Engineer: What is the target, and where does the binder sit?

Analyst: It is a peptidase, and the binder is a nanobody set against a mostly helical patch with some adjoining loops. The structures and binding effects here are a model's predictions, presumably reasonable but not measured.

Engineer: The target sequence is: MIASFRHKGLKKLYEQGDRSKIAADYADKIERILARLDQAADPADMDLPGYRLHGLKGDLKGFWSVTVSGNWRIIFRFDDGHADDVDLIDYH

The starting nanobody, numbered straight along the chain with no antibody scheme, is: QVQLQESGGGLVQAGGSLRLSCAVSGITSSIKVMYWYRQAPGKQRELVAIIDKSGNTEYADSAKGRFTISRDNTKNTVYLQMDNLKPEDTAVYYCNAARFPQSYWGQGTQVTVSS

Modelled complex:
């Protein structure tokens, strides 16, 4: 279950089905990622082929990352079985 | 409200095939993603396959190359074609529908693969 978002466009998509703040080319993939994340019990549930699940370091220590496309990532924390601070970032 | 009904399960010998169906009824226009999950005795429920409304598919490693998820939007039905079945595929298979933030589950259909 997703408990919180850092990204307002993802929140709008998740809560209202409104794609207006999400790039059209990525919207289907982002919906699949969010749908899987909403059902995940822990980060390992996000380990699908092509998602490239991994933990982040440095300023984002404690976050996990999955690939949307190119350098774009959805990142999230897990706390007590919920996904928190879900964000969409351009990660180099 | 959305309701899901699985069918097509049963007993099959290893190497055989089954086709599962998930009939979706109720208010279906806002469903974003459909899934097949399975749960074997003594194990946690695991993802098998994903299909979105545009027809894009994703598979767990255990299903890749043997299972095919598909949908018929005119019938509001999602299918799981399972080929080259193995005893380790024995499980209750569930369909699931995501309509953010709501998720709907079917009751499941038993698949048993004998060696």

Which residues make up the site?

Analyst: The target's helices supply L13, Y14, E15, D28, K29, E31, R32, L34, A35, R36, D38 and Q39. Its loops add G17, L48, P49 and Y51.

Engineer: In the binder's CDR3, F100 rests against target Y14, E31, L34 and A35. Does F100->Y help or harm binding?

Analyst: It is predicted to harm it badly. Tyrosine keeps Y14 and A35 but loses E31 and L34, and binder K32 loses its salt bridge to target E31. The added hydroxyl may fit poorly in this largely nonpolar spot.

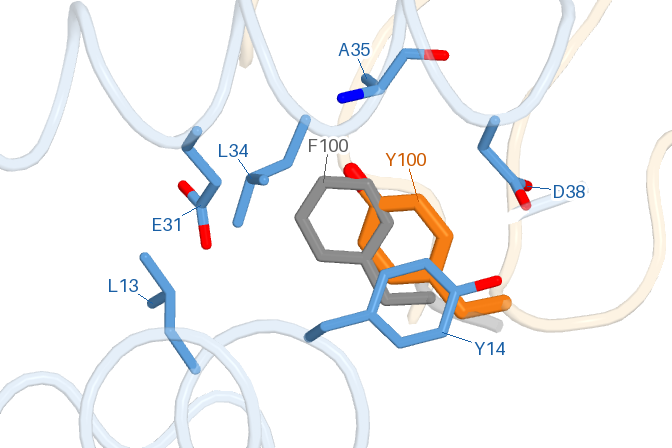
F100->Y near target Y14, L34 and A35, with the old side chain gray, the new one orange and target residues blue. Only one of the repeated predictions is pictured each time, with dashes for its possible hydrogen bonds; some don't hold up in repeat predictions, and the text doesn't count them.

Engineer: Binder V33, in CDR1, touches target R32 and A35. Would V33->T be an upgrade?

Analyst: No, a large predicted downgrade. The model cannot place this mutant reliably. Threonine has nearly valine's shape, so trading a methyl for a hydroxyl is the likely problem.

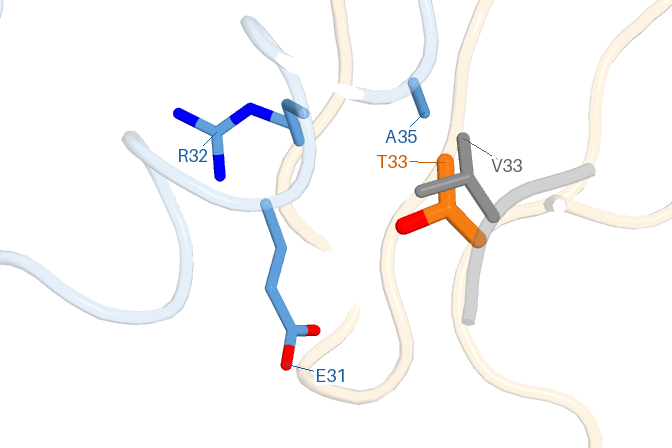
V33->T with target E31, R32 and A35.

Engineer: Back to binder F100, lying against target Y14, E31, L34 and A35. Is binding up, down or flat with F100->N?

Analyst: Far down in the prediction, with no trustworthy pose. A short, polar amide probably cannot cover that greasy surface.

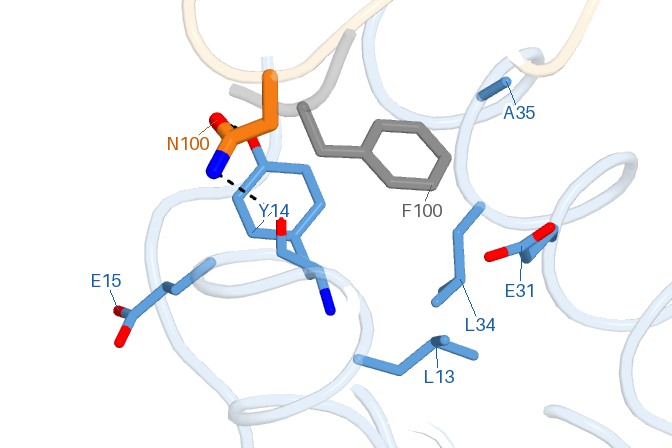
F100->N with target Y14, E31, L34 and A35.

Engineer: In CDR2, binder E58 lies against target R32 and Y51, salt-bridging the former and hydrogen-bonding the latter. Would E58->W hurt the grip?

Analyst: Yes, it is expected to weaken it greatly. The binder's placement becomes uncertain. Tryptophan adds bulk and removes the charge that pairs with the arginine, and either could be responsible.

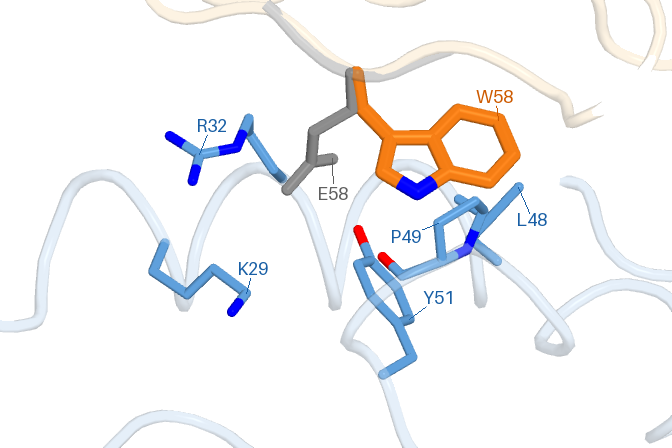
E58->W laid onto the earlier design's pose, with target R32, L48 and Y51.

Engineer: Binder S54, also in CDR2, hydrogen-bonds to target D28. Does the S54->R mutant bind more tightly than the current lead?

Analyst: No, less tightly in the model, even though arginine touches D28 and forms a salt bridge with it. Immobilizing a long side chain may cost more than the charge pair returns.

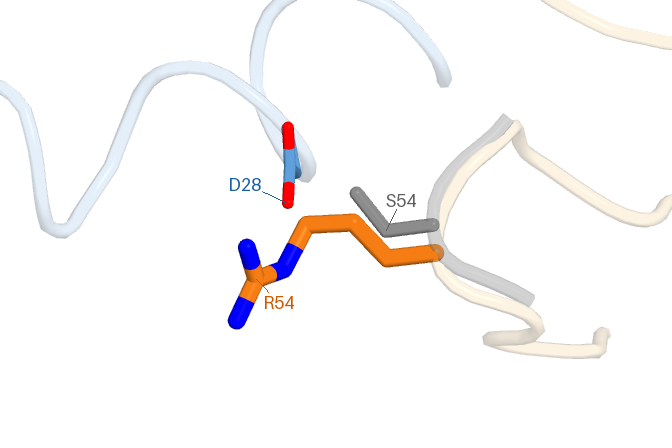
S54->R with target D28.

Engineer: Take F100->W, again replacing the binder ring that meets target Y14, E31, L34 and A35. Is binding increased, decreased or unchanged?

Analyst: Predicted binding is sharply decreased, and no dependable pose emerges. The double ring may be too large for the space.

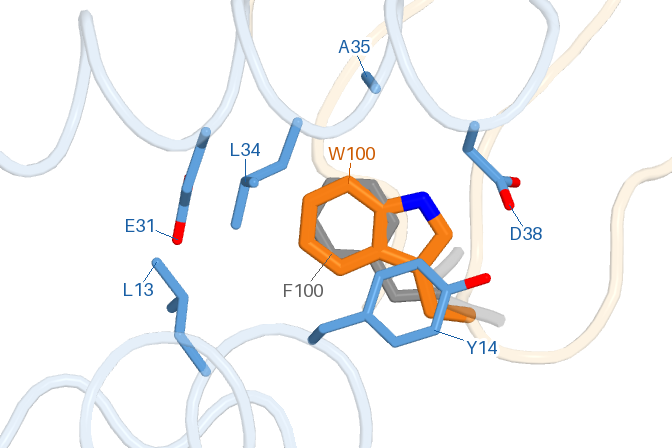
F100->W with target Y14, L34, A35 and D38.

Engineer: And F100->M, against those same target residues: does it help or harm?

Analyst: It is predicted to help a great deal, and this mutant becomes the current lead. Methionine holds Y14, L34 and A35, although it leaves E31 and binder K32 loses its salt bridge. A flexible, nonpolar chain probably settles here better than a rigid ring or a polar group.

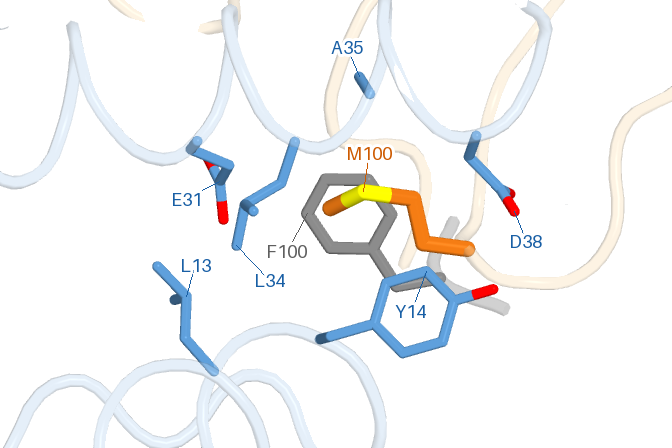
F100->M with target Y14, E31, L34 and A35.

Engineer: Suppose we make S54->Q, where the binder's serine hydrogen-bonds to target D28. An upgrade?

Analyst: No, a predicted downgrade. Glutamine touches D28 without the hydrogen bond. Together with the arginine result, this suggests that a short donor fits best.

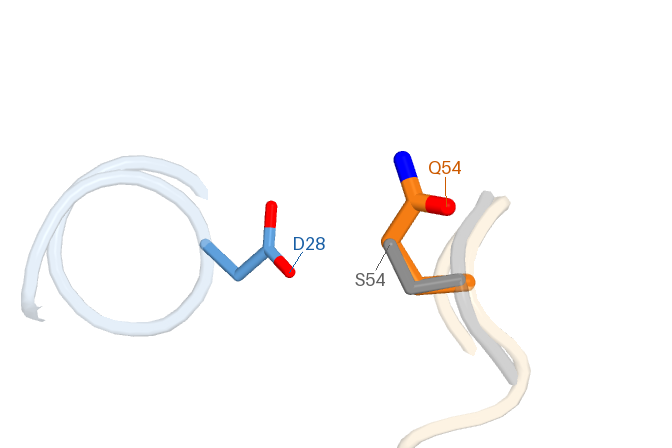
S54->Q with target D28.

Engineer: In the current lead, binder K32 in CDR1 simply touches target E31. Up, down or flat for K32->R?

Analyst: Up, by the model, so the change joins M100 in the current lead. Arginine salt-bridges E31, leans on target Y14 and hydrogen-bonds to the backbone of L13 and Y14. Its broad, charged tip likely spans partners that lysine cannot. Elsewhere, binder N56 gains a hydrogen bond to target D28, while binder Y35 loses one to the backbone of target R36.

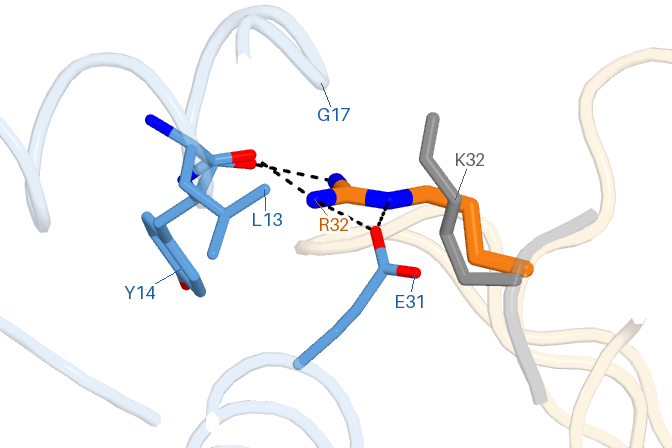
K32->R with target L13, Y14 and E31.

Engineer: With binder R32 now linking target E31 to L13 and Y14, would R32->H hurt the grip?

Analyst: Yes, the modelled grip is much weaker. Histidine touches and hydrogen-bonds to E31, but the salt bridge and the links to L13 and Y14 go, as does binder N56's bond to target D28. It is probably too short, and it is mostly uncharged.

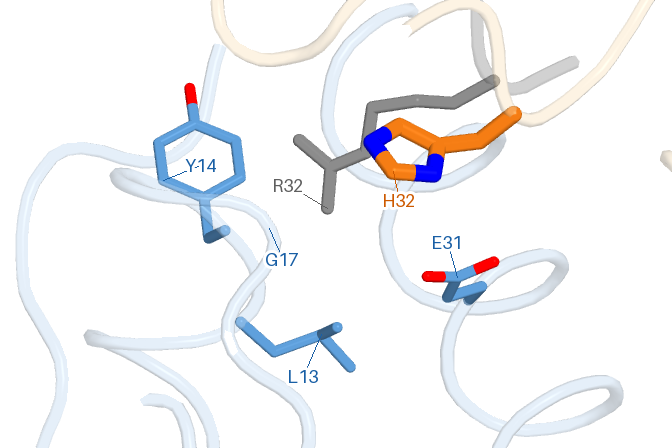
R32->H with target L13, Y14 and E31.

Engineer: Binder N56, in CDR2, hydrogen-bonds to target D28 and touches target R32. Does N56->L bind more tightly than the current lead?

Analyst: No, far less tightly in the prediction. Leucine keeps the R32 contact but cannot hydrogen-bond to D28, which likely explains the drop.

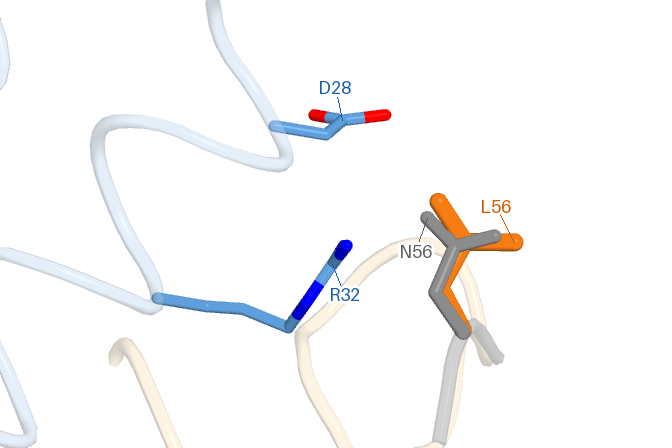
N56->L with target D28 and R32.

Engineer: Return to binder R32, with its ties to target L13, Y14 and E31. How would you classify binding with R32->W?

Analyst: Greatly decreased, as computed. Tryptophan merely lies against E31, and binder N56 again loses its bond to target D28. Bulk seems no substitute for arginine's charge and hydrogen bond donors.

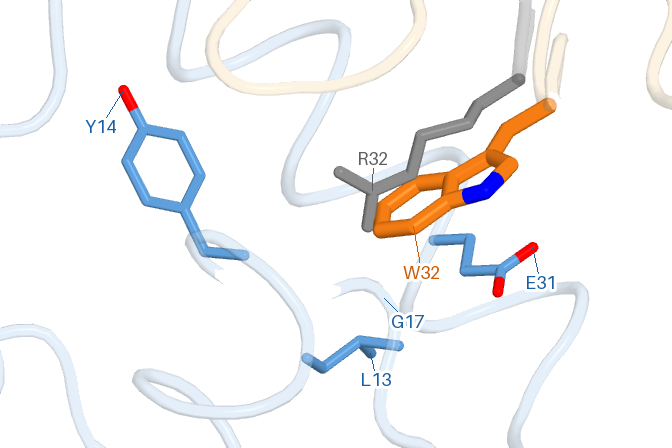
R32->W with target L13, Y14 and E31.

Engineer: Binder P101, in CDR3, sits against target Y14. Does P101->Y help or harm?

Analyst: The model says it harms binding severely. Tyrosine keeps Y14 and adds a hydrogen bond to target E15, but binder M100 shifts toward E15, leaving target L34 and A35. Proline's rigidity may be what positions its neighbor.

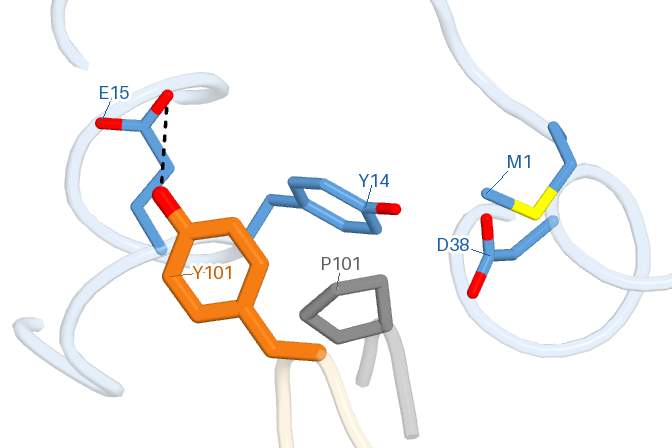
P101->Y with target Y14, E15 and D38.

Engineer: Would swapping that same proline against target Y14, this time with P101->K, be an upgrade?

Analyst: No, a steep predicted downgrade. Lysine still touches Y14, but binder M100 loses target L34, and binder R32 loses its backbone bonds to target L13 and Y14. That again points to proline shaping the loop.

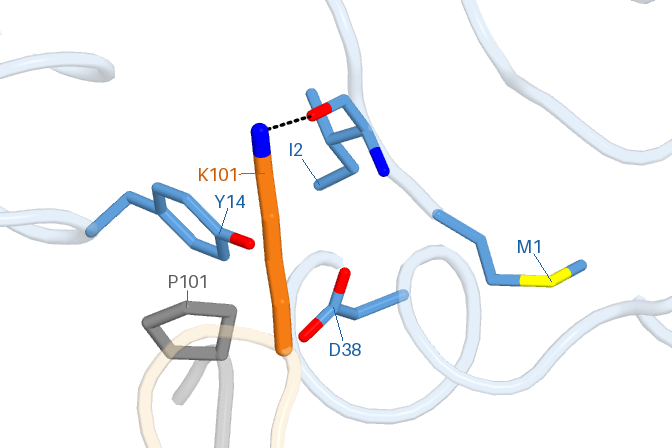
P101->K with target M1, Y14 and D38.

Engineer: Binder Q102, in CDR3, has no lasting contact with the target. Up, down or flat for Q102->R?

Analyst: About flat in the prediction, so the current lead stays. Arginine only grazes target D38, probably too loosely to matter. Binder Y35 regains its bond to the backbone of target R36, with no evident benefit.

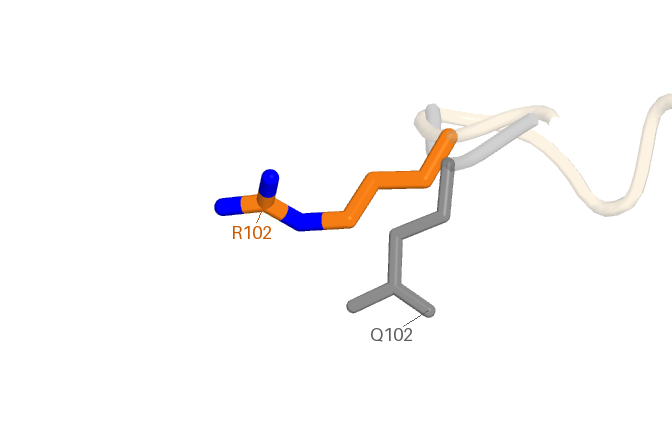
Q102->R, with no target residue close enough to be drawn.

Engineer: Next door, binder S103 just brushes target Q39. Would S103->T hurt the grip?

Analyst: No, predicted binding holds roughly steady, and the change is not kept. Threonine sits more snugly against Q39, and binder Y35's bond to target R36 returns here too. An extra methyl at this spot apparently adds little.

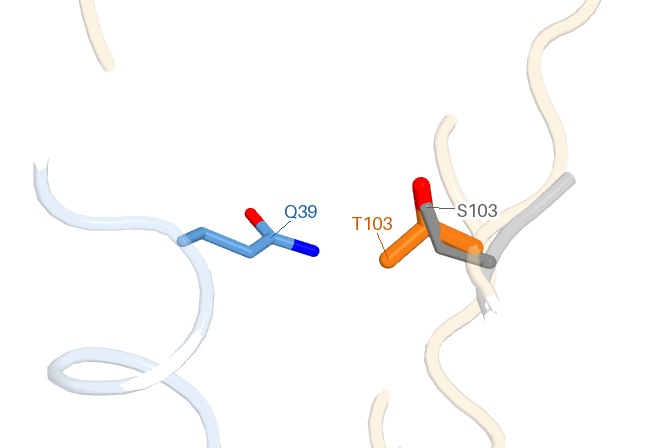
S103->T with target Q39.

Engineer: Consider binder N56 again, bonded to target D28 and touching target R32. Does N56->Y bind more tightly than the current lead?

Analyst: No, it is expected to bind less tightly. Tyrosine keeps R32 but loses D28. Binder S54 also loses its bond to D28, and binder E58 lies less closely against R32. As with leucine, leaving the aspartate without a partner seems costly.

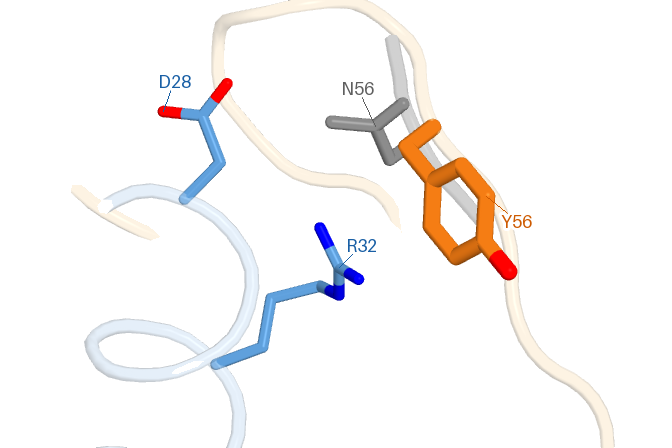
N56->Y with target D28 and R32.

Engineer: Binder Y35, in CDR1, touches target A35 and Q39 and hydrogen-bonds to the backbone of A35. With Y35->F, is binding increased, decreased or unchanged?

Analyst: Predicted binding is increased, making this mutant the current lead. Phenylalanine gives up the hydrogen bond but lies against target A35, R36 and Q39. Binder V33 gains contact with target E31, and binder I50 with target R32, which N56 no longer touches. Without the hydroxyl, the ring may seat more closely on the helix.

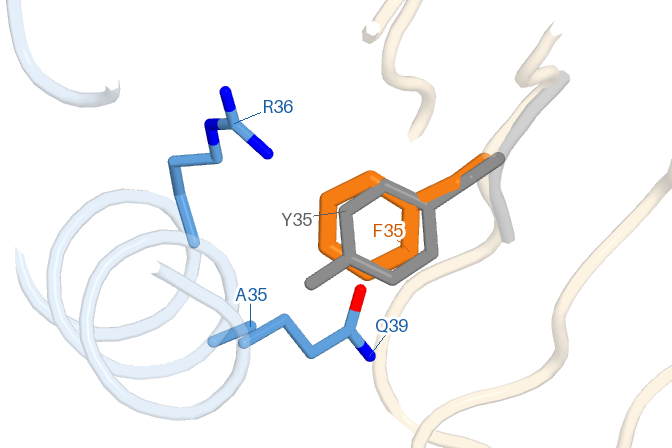
Y35->F with target A35, R36 and Q39.

Engineer: Which design is best overall?

Analyst: The one carrying K32->R, Y35->F and F100->M. Its predicted binding is far better than the starting nanobody's, and the model is confident in its interface. The sequence is: QVQLQESGGGLVQAGGSLRLSCAVSGITSSIRVMFWYRQAPGKQRELVAIIDKSGNTEYADSAKGRFTISRDNTKNTVYLQMDNLKPEDTAVYYCNAARMPQSYWGQGTQVTVSS

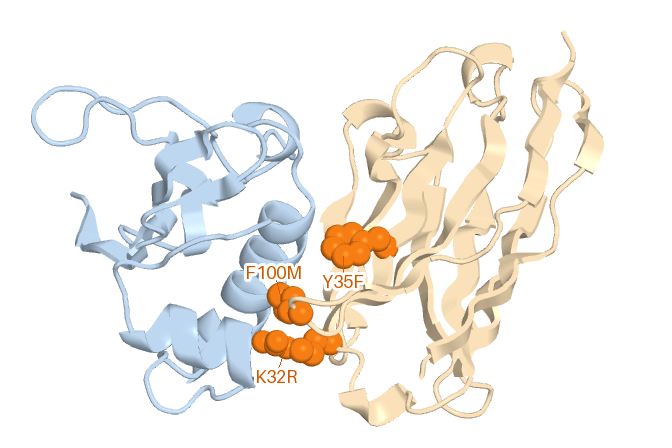
The final complex, with the target pale blue, the binder pale orange and the side chains that differ from the start as orange spheres.

Engineer: So what does this target want from a binder?

Analyst: The predictions favor nonpolar side chains around target Y14, L34 and A35: flexible methionine at binder position 100, proline beside it at 101, valine at 33 and phenylalanine at 35. At binder position 32 they favor arginine, which reaches both target E31 and the backbone of L13 and Y14.

The polar part of the site appears to want short donors, binder S54 and N56, at target D28, and an acid, binder E58, at target R32 and Y51. Binder D52 also pairs with that arginine, Y37 bonds to target R36 and Q39, and N96 to Q39, though none of these was varied.

The predictions argue against rings or polar groups at binder position 100, a hydroxyl at 33, long side chains at 54, and displacing R32, N56, E58 or P101 with the alternatives tried. The changes at 102 and 103 make little computed difference. A new salt bridge or hydrogen bond is no guarantee of a gain, especially when it disturbs its neighbors.